# Nanobody substitutions against a DUF2958 protein

The target is a DUF2958 domain-containing protein from unclassified Nocardioides.

Target sequence: MNADDLRGHDFYPSEDVLDTIPRLYATEDTSLWEKTVHLHYFVGACDWYIAELGEDRRIAFGYVNMGDPQNAEWGYIDLVELRQIVVDTRHGFSVVVERDLHWTPTVFGDVNDRRVR

Starting nanobody, numbered sequentially: QVQLQESGGGLVQPGGSLRLSCAASGFPEVVIVERWYRQAPGEEREFVAFINIIFDITNYADSVKGRFTISRDNGKNTLYLQMNSLKPEDTAVYFCVASTLWREESWGQGTQVTVSS

The predicted pose of the binder on its target:
């Protein structure tokens, strides 16, 4: 069973939502703190906050927390690779990277979450 | 719930080495990020090192880079911190910390490391 079968929701949002996301470099004149986060992905203590998305819908630019906020940083994210991640637990279940289905576009500085800070 | 127990602390001369261990129990398979923190008397806790088990990523505080190595034993659910070239300023209580798939954070009780000539 692959990651898409396990996820139970679409990894990518609708085309209407994708079309609202700035292309790579389109927000280069906006400070990192002021960029709008359009999508949020997560698994456990890891978070990916998406601010820009390439034309091919594969490479994104965003803020990545790999489980320690002190080591989180802005960078490029391969969403195709992220979509395919499956973490097998020893308790007979697997987990996948989830799209935060309740996320609304939010200025990064207003993401007042201990996972960001 | 995950439970953590540190061991391996002690008294060592400057320039010496110690290896700290942190054994995880109570569903250790759901642990995805592990960290070492330390706290000297009268100081706030300080980040030392972290490992993300999903992505095999490690990082270190600048003060310990090149001297400390975080690692994990596959199959034993045990986190290690190899500390080389120890200095008096490394004297502290060292804590292991684990974050789970459910964003739960567990702390060990700590192990004392004392570096003294």

All structures here, and all effects of substitutions on binding, are computed rather than measured.

## Contacts across the three CDRs

The first variant combines R35K, F50Q and L101F. In the starting binder, R35 lies against target D68, F50 against target M66, D68 and N71, and L101 against target V95. Carrying these substitutions, the binder is predicted to bind worse than the starting design, which remains the incumbent. No reliable pose emerges to show which change is responsible.

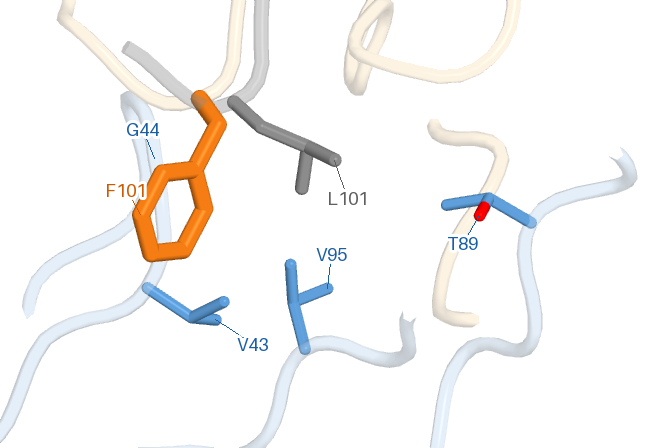
L101F beside target V43, G44, T89 and V95, with the old side chain gray, the new one orange and target residues blue. In every panel, a dashed line is a polar contact in that particular model; some don't hold up in repeat predictions, and the text doesn't count them.

R35N, I54V and N59H again alter the contact with target D68, along with I54's packing against target V43 and V87 and N59's hydrogen bond to target N71. After these substitutions, the binder is expected to hold on more loosely than the incumbent. Its placement is uncertain, but the shorter side chains at 35 and 54 may not reach their partners.

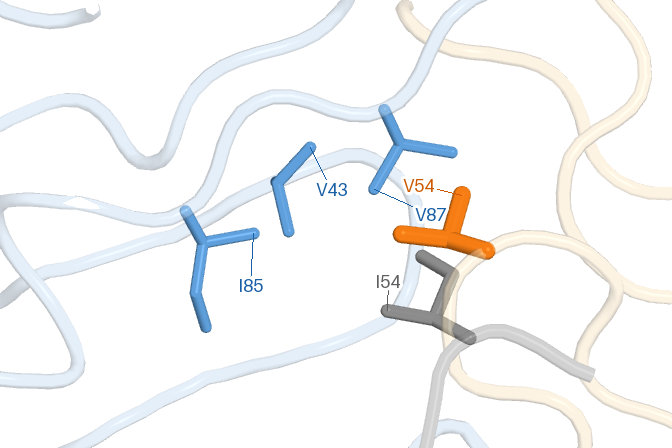
I54V with target V43, I85 and V87.

Next come E29S, I57K and W102G. Binder E29 rests on target H91 and I57 on target M66, while W102 has no lasting partner. Predicted affinity is lower than the incumbent's. Lysine may be a poor neighbour for a hydrophobic methionine, though there is no dependable pose to confirm it.

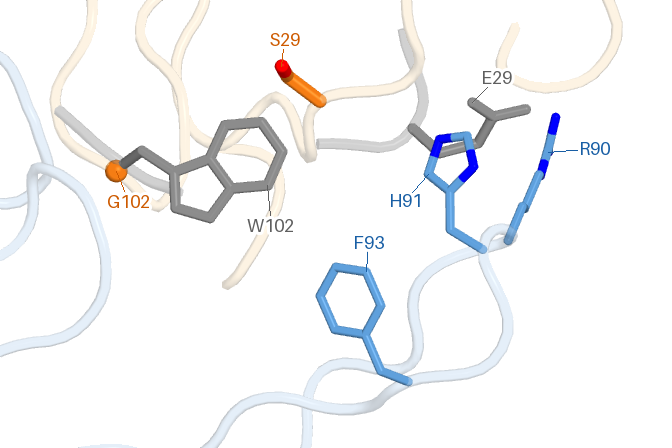
E29S and W102G, laid onto the incumbent's pose, with target R90, H91 and F93.

R35Q, I57V and L101V shorten the side chains that meet target D68, M66 and V95, respectively. With them, the binder is modelled to bind worse than the incumbent. The new contacts are unresolved, so thinner packing is only a plausible cause.

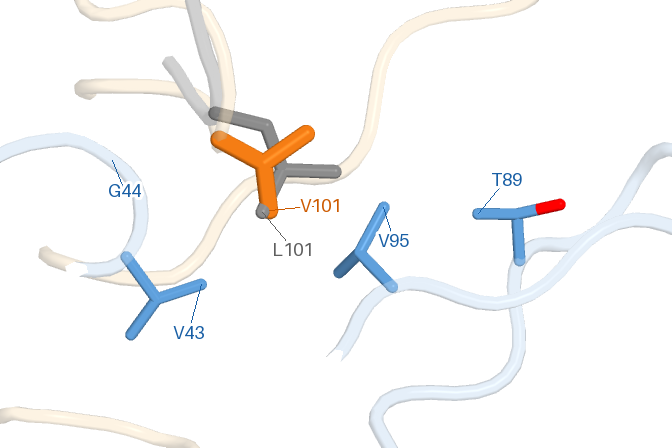
L101V with target V43, G44, T89 and V95.

E29T, F50G and T100P replace the glutamate on target H91, the ring spanning target M66, D68 and N71, and a threonine grazing target G44 and A45. The predicted hold is far looser than the incumbent's, with no trustworthy pose. Removing the ring could leave a hole, and proline could distort CDR3.

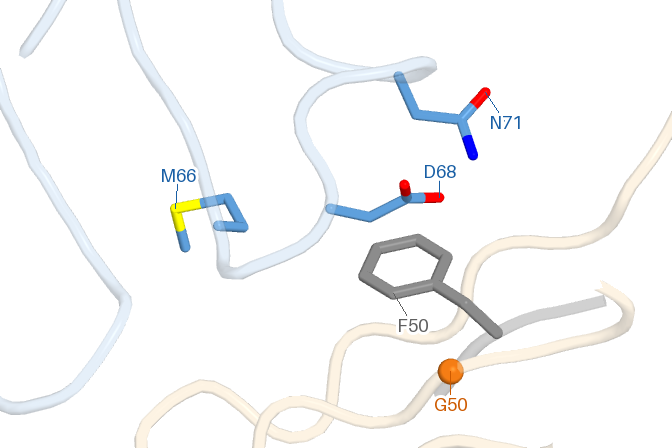
F50G with target M66, D68 and N71.

## CDR2 and the loops beside it

N59P, on its own, removes the side chain that hydrogen-bonds to target N71. Computed affinity is similar to the incumbent's, and the substitution is not kept. Proline makes no persistent contact, and binder I32 leaves target G44, but framework Y37 now meets target D68 and Q70. The hydrogen bond appears dispensable, or at least replaceable.

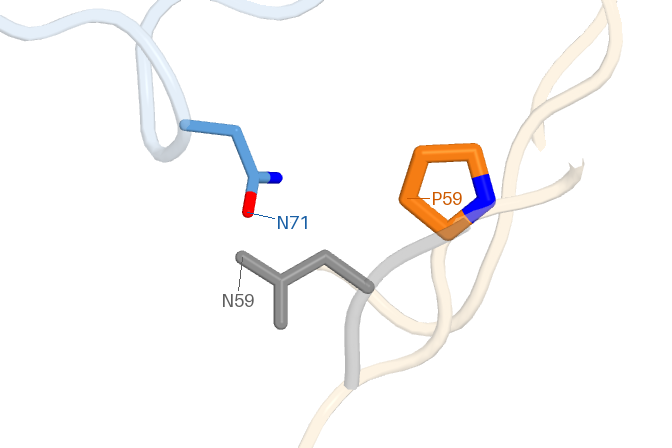
N59P with target N71.

F27V, E29Y and F55A change a residue with no stable contact, the neighbour of target H91, and a ring nestled among target W48, M66 and I85. Carrying all three, the binder is predicted to bind far worse than the incumbent. It cannot be placed reliably; uncovering that hydrophobic patch with nothing to compensate may contribute.

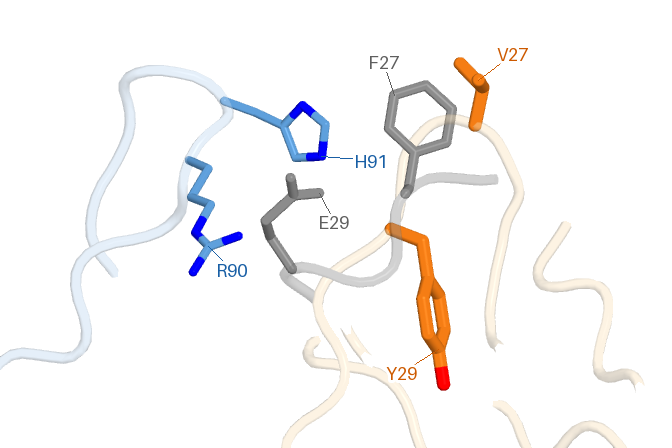
E29Y and F27V, laid onto the incumbent's pose, with target R90 and H91.

F27Y comes with I32A and R103P. Binder F27 has no regular partner and I32 touches target G44. Binder R103 hydrogen-bonds to that glycine's backbone and forms a salt bridge with target D47, although it sits near the likewise positive target R115. After these substitutions, the modelled grip is looser than the incumbent's. The pose is uncertain, but proline could supply neither of arginine's polar interactions.

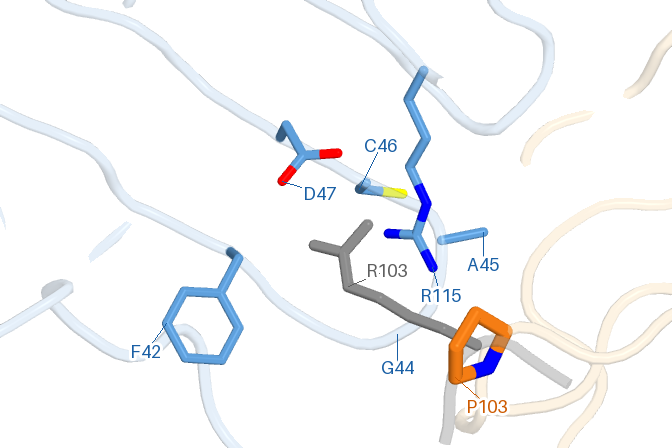
R103P with target G44, D47 and R115.

F55W enlarges the ring sitting against target W48, M66 and I85. This variant's predicted affinity is lower than the incumbent's. No clear pose results, but tryptophan may be too bulky for the patch as the binder now approaches it.

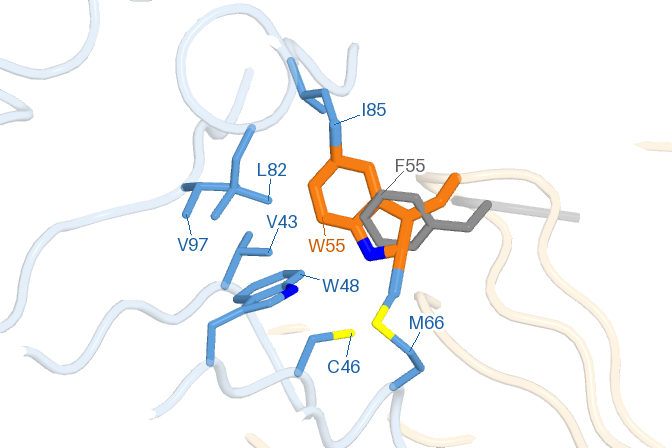
F55W with target W48, M66, L82 and I85.

N52S shortens a side chain that hydrogen-bonds to the backbone of target M66. Carrying it, the binder is expected to bind worse than the incumbent. The new contacts are unknown; serine may fall short of the backbone, with no other residue taking over the bond.

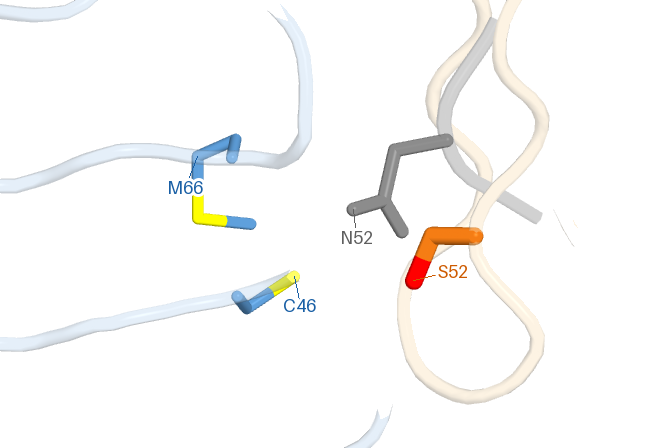
N52S with target C46 and M66.

## Around target G44

E29W, I32L and N59Y alter the contacts with target H91, G44 and N71, respectively. The binder is predicted to hold on about as tightly as the incumbent, which stays. W29 lies against target H91 and F93, and binder Y37 gains target Q70, but L32 and Y59 only brush their partners. These gains and losses may cancel.

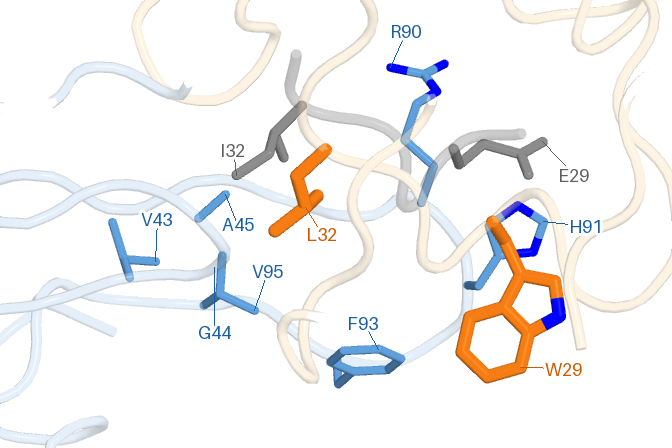
E29W and I32L with target G44, H91 and F93.

R35Q, F55H and R103A replace the arginine beside target D68, the ring on the target's W48 patch, and the arginine bonded to target G44 and D47. Computed affinity falls below the incumbent's. With no settled pose to inspect, one suspect is the loss of positive charge opposite both aspartates.

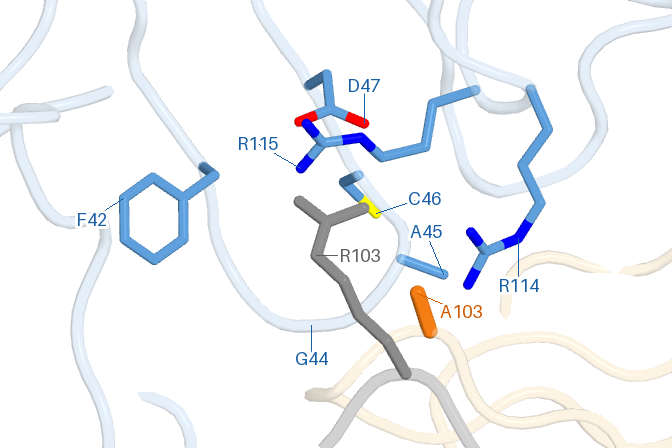
R103A, laid onto the incumbent's pose, with target G44, D47 and R115.

R103K alone changes the partner of target G44 and D47 while keeping its charge. With lysine, the binder is predicted to bind worse than the incumbent. Its placement is doubtful, but charge seems insufficient here: arginine's broad guanidinium may be needed to reach backbone and carboxylate together.

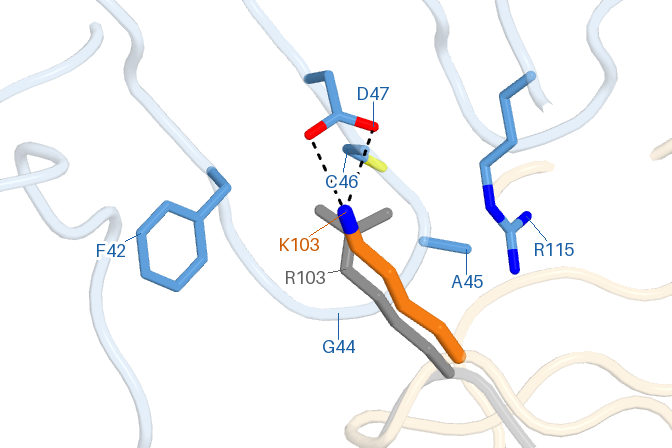
R103K with target G44, D47 and R115.

## Around target M66

I32V, V33S and N52G change the residues that touch target G44, touch target G67, and hydrogen-bond to the target's M66 backbone, respectively. After these substitutions, the binder is predicted to hold on far more tightly than the incumbent, and it takes over that role.

The pose shifts. V32 meets target C46 and M66, S33 now bonds to the M66 backbone, and G52 has no consistent contact. Binder F27 gains target R90, and I54 gains target M66 and I85. Meanwhile binder F47 leaves target D68, L101 leaves target V95, and N59 loses its bond to target N71. Handing the backbone bond to position 33 may let the binder seat better, and would explain why shortening 52 is tolerated here but not in N52S. No variant isolates any of the three substitutions.

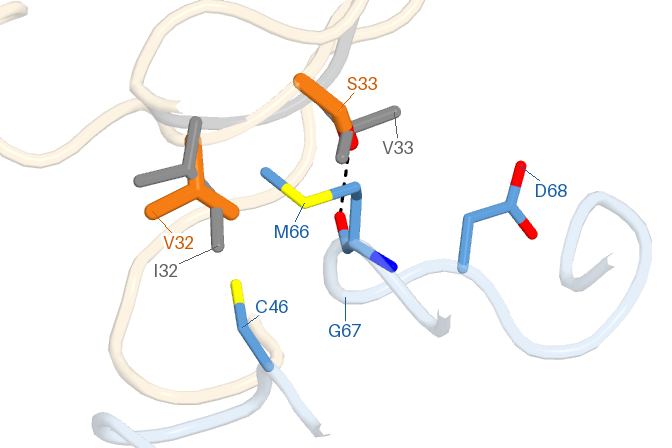
I32V and V33S with target C46, M66 and G67, the old binder laid onto the new pose.

F55S removes a ring that, in the new incumbent, touches target W48, M66, I77, E81, L82 and I85. Predicted affinity is higher, and this variant becomes the incumbent. Serine hydrogen-bonds to target W48, which binder I54 now also touches. Binder F50 trades target M66 for D68 and N59 regains its bond to target N71, while I54 loses target V87 and D56 its backbone bond to target E81. The shifted pose probably lets I54 cover the hydrophobic patch, freeing position 55 for a polar interaction. Alanine, histidine and tryptophan were all tried before that shift.

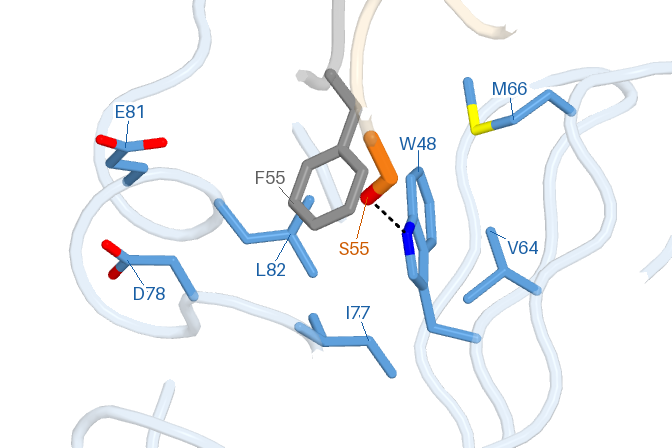
F55S with target W48, M66, I77 and E81.

R35K, I54L and T58Y change a salt bridge to target D68, the side chain covering target W48, M66 and I85, and a residue without a steady partner. Carrying them, the binder is predicted to bind better than the incumbent, and all three are kept. K35 and L54 retain the same partners, Y58 gains none, and binder V32 loses target M66, so the contacts do not explain the gain. R35K also appeared in the first variant, which shows how little a combined result says about one member.

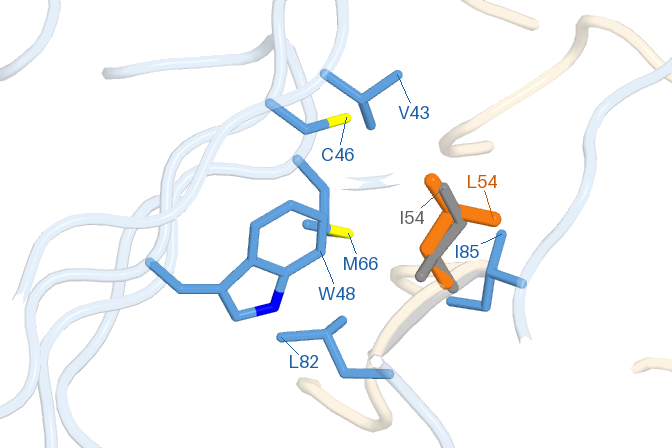
I54L with target W48, M66 and I85.

## The whole interface

The best design carries I32V, V33S, R35K, N52G, I54L, F55S and T58Y. It is predicted to bind far better than the start, and its interface is modelled with confidence.

Final sequence: QVQLQESGGGLVQPGGSLRLSCAASGFPEVVVSEKWYRQAPGEEREFVAFIGILSDIYNYADSVKGRFTISRDNGKNTLYLQMNSLKPEDTAVYFCVASTLWREESWGQGTQVTVSS

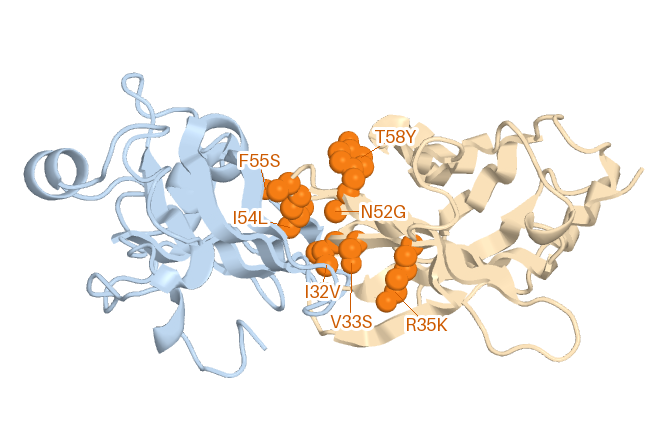
The final complex, with the target pale blue, the binder pale orange and side chains that differ from the start as orange spheres.

The predictions favor a binder built around the target's W48 and M66 strands. Aliphatic side chains at binder 54 and 57 cover this hydrophobic surface, with a valine at 32 against target C46. Small polar residues supply hydrogen bonds: serine 33, accompanied by glycine 52, to the target's M66 backbone, and serine 55 to target W48.

Around that core, the favored design keeps a positive charge at 35 for target D68, an aromatic ring at 50 over target D68 and N71, F27 against target T89 and R90, and L101 against target V43 and V87. Arginine is the safer choice at 103, although it was tested only in the starting pose and ends up simply resting on target A45. Position 59 appears tolerant.

The predictions argue against enlarging 55, and against shortening 52 without another partner for the target backbone. They support a small residue at 55 only in the pose where 54 covers the hydrophobic patch.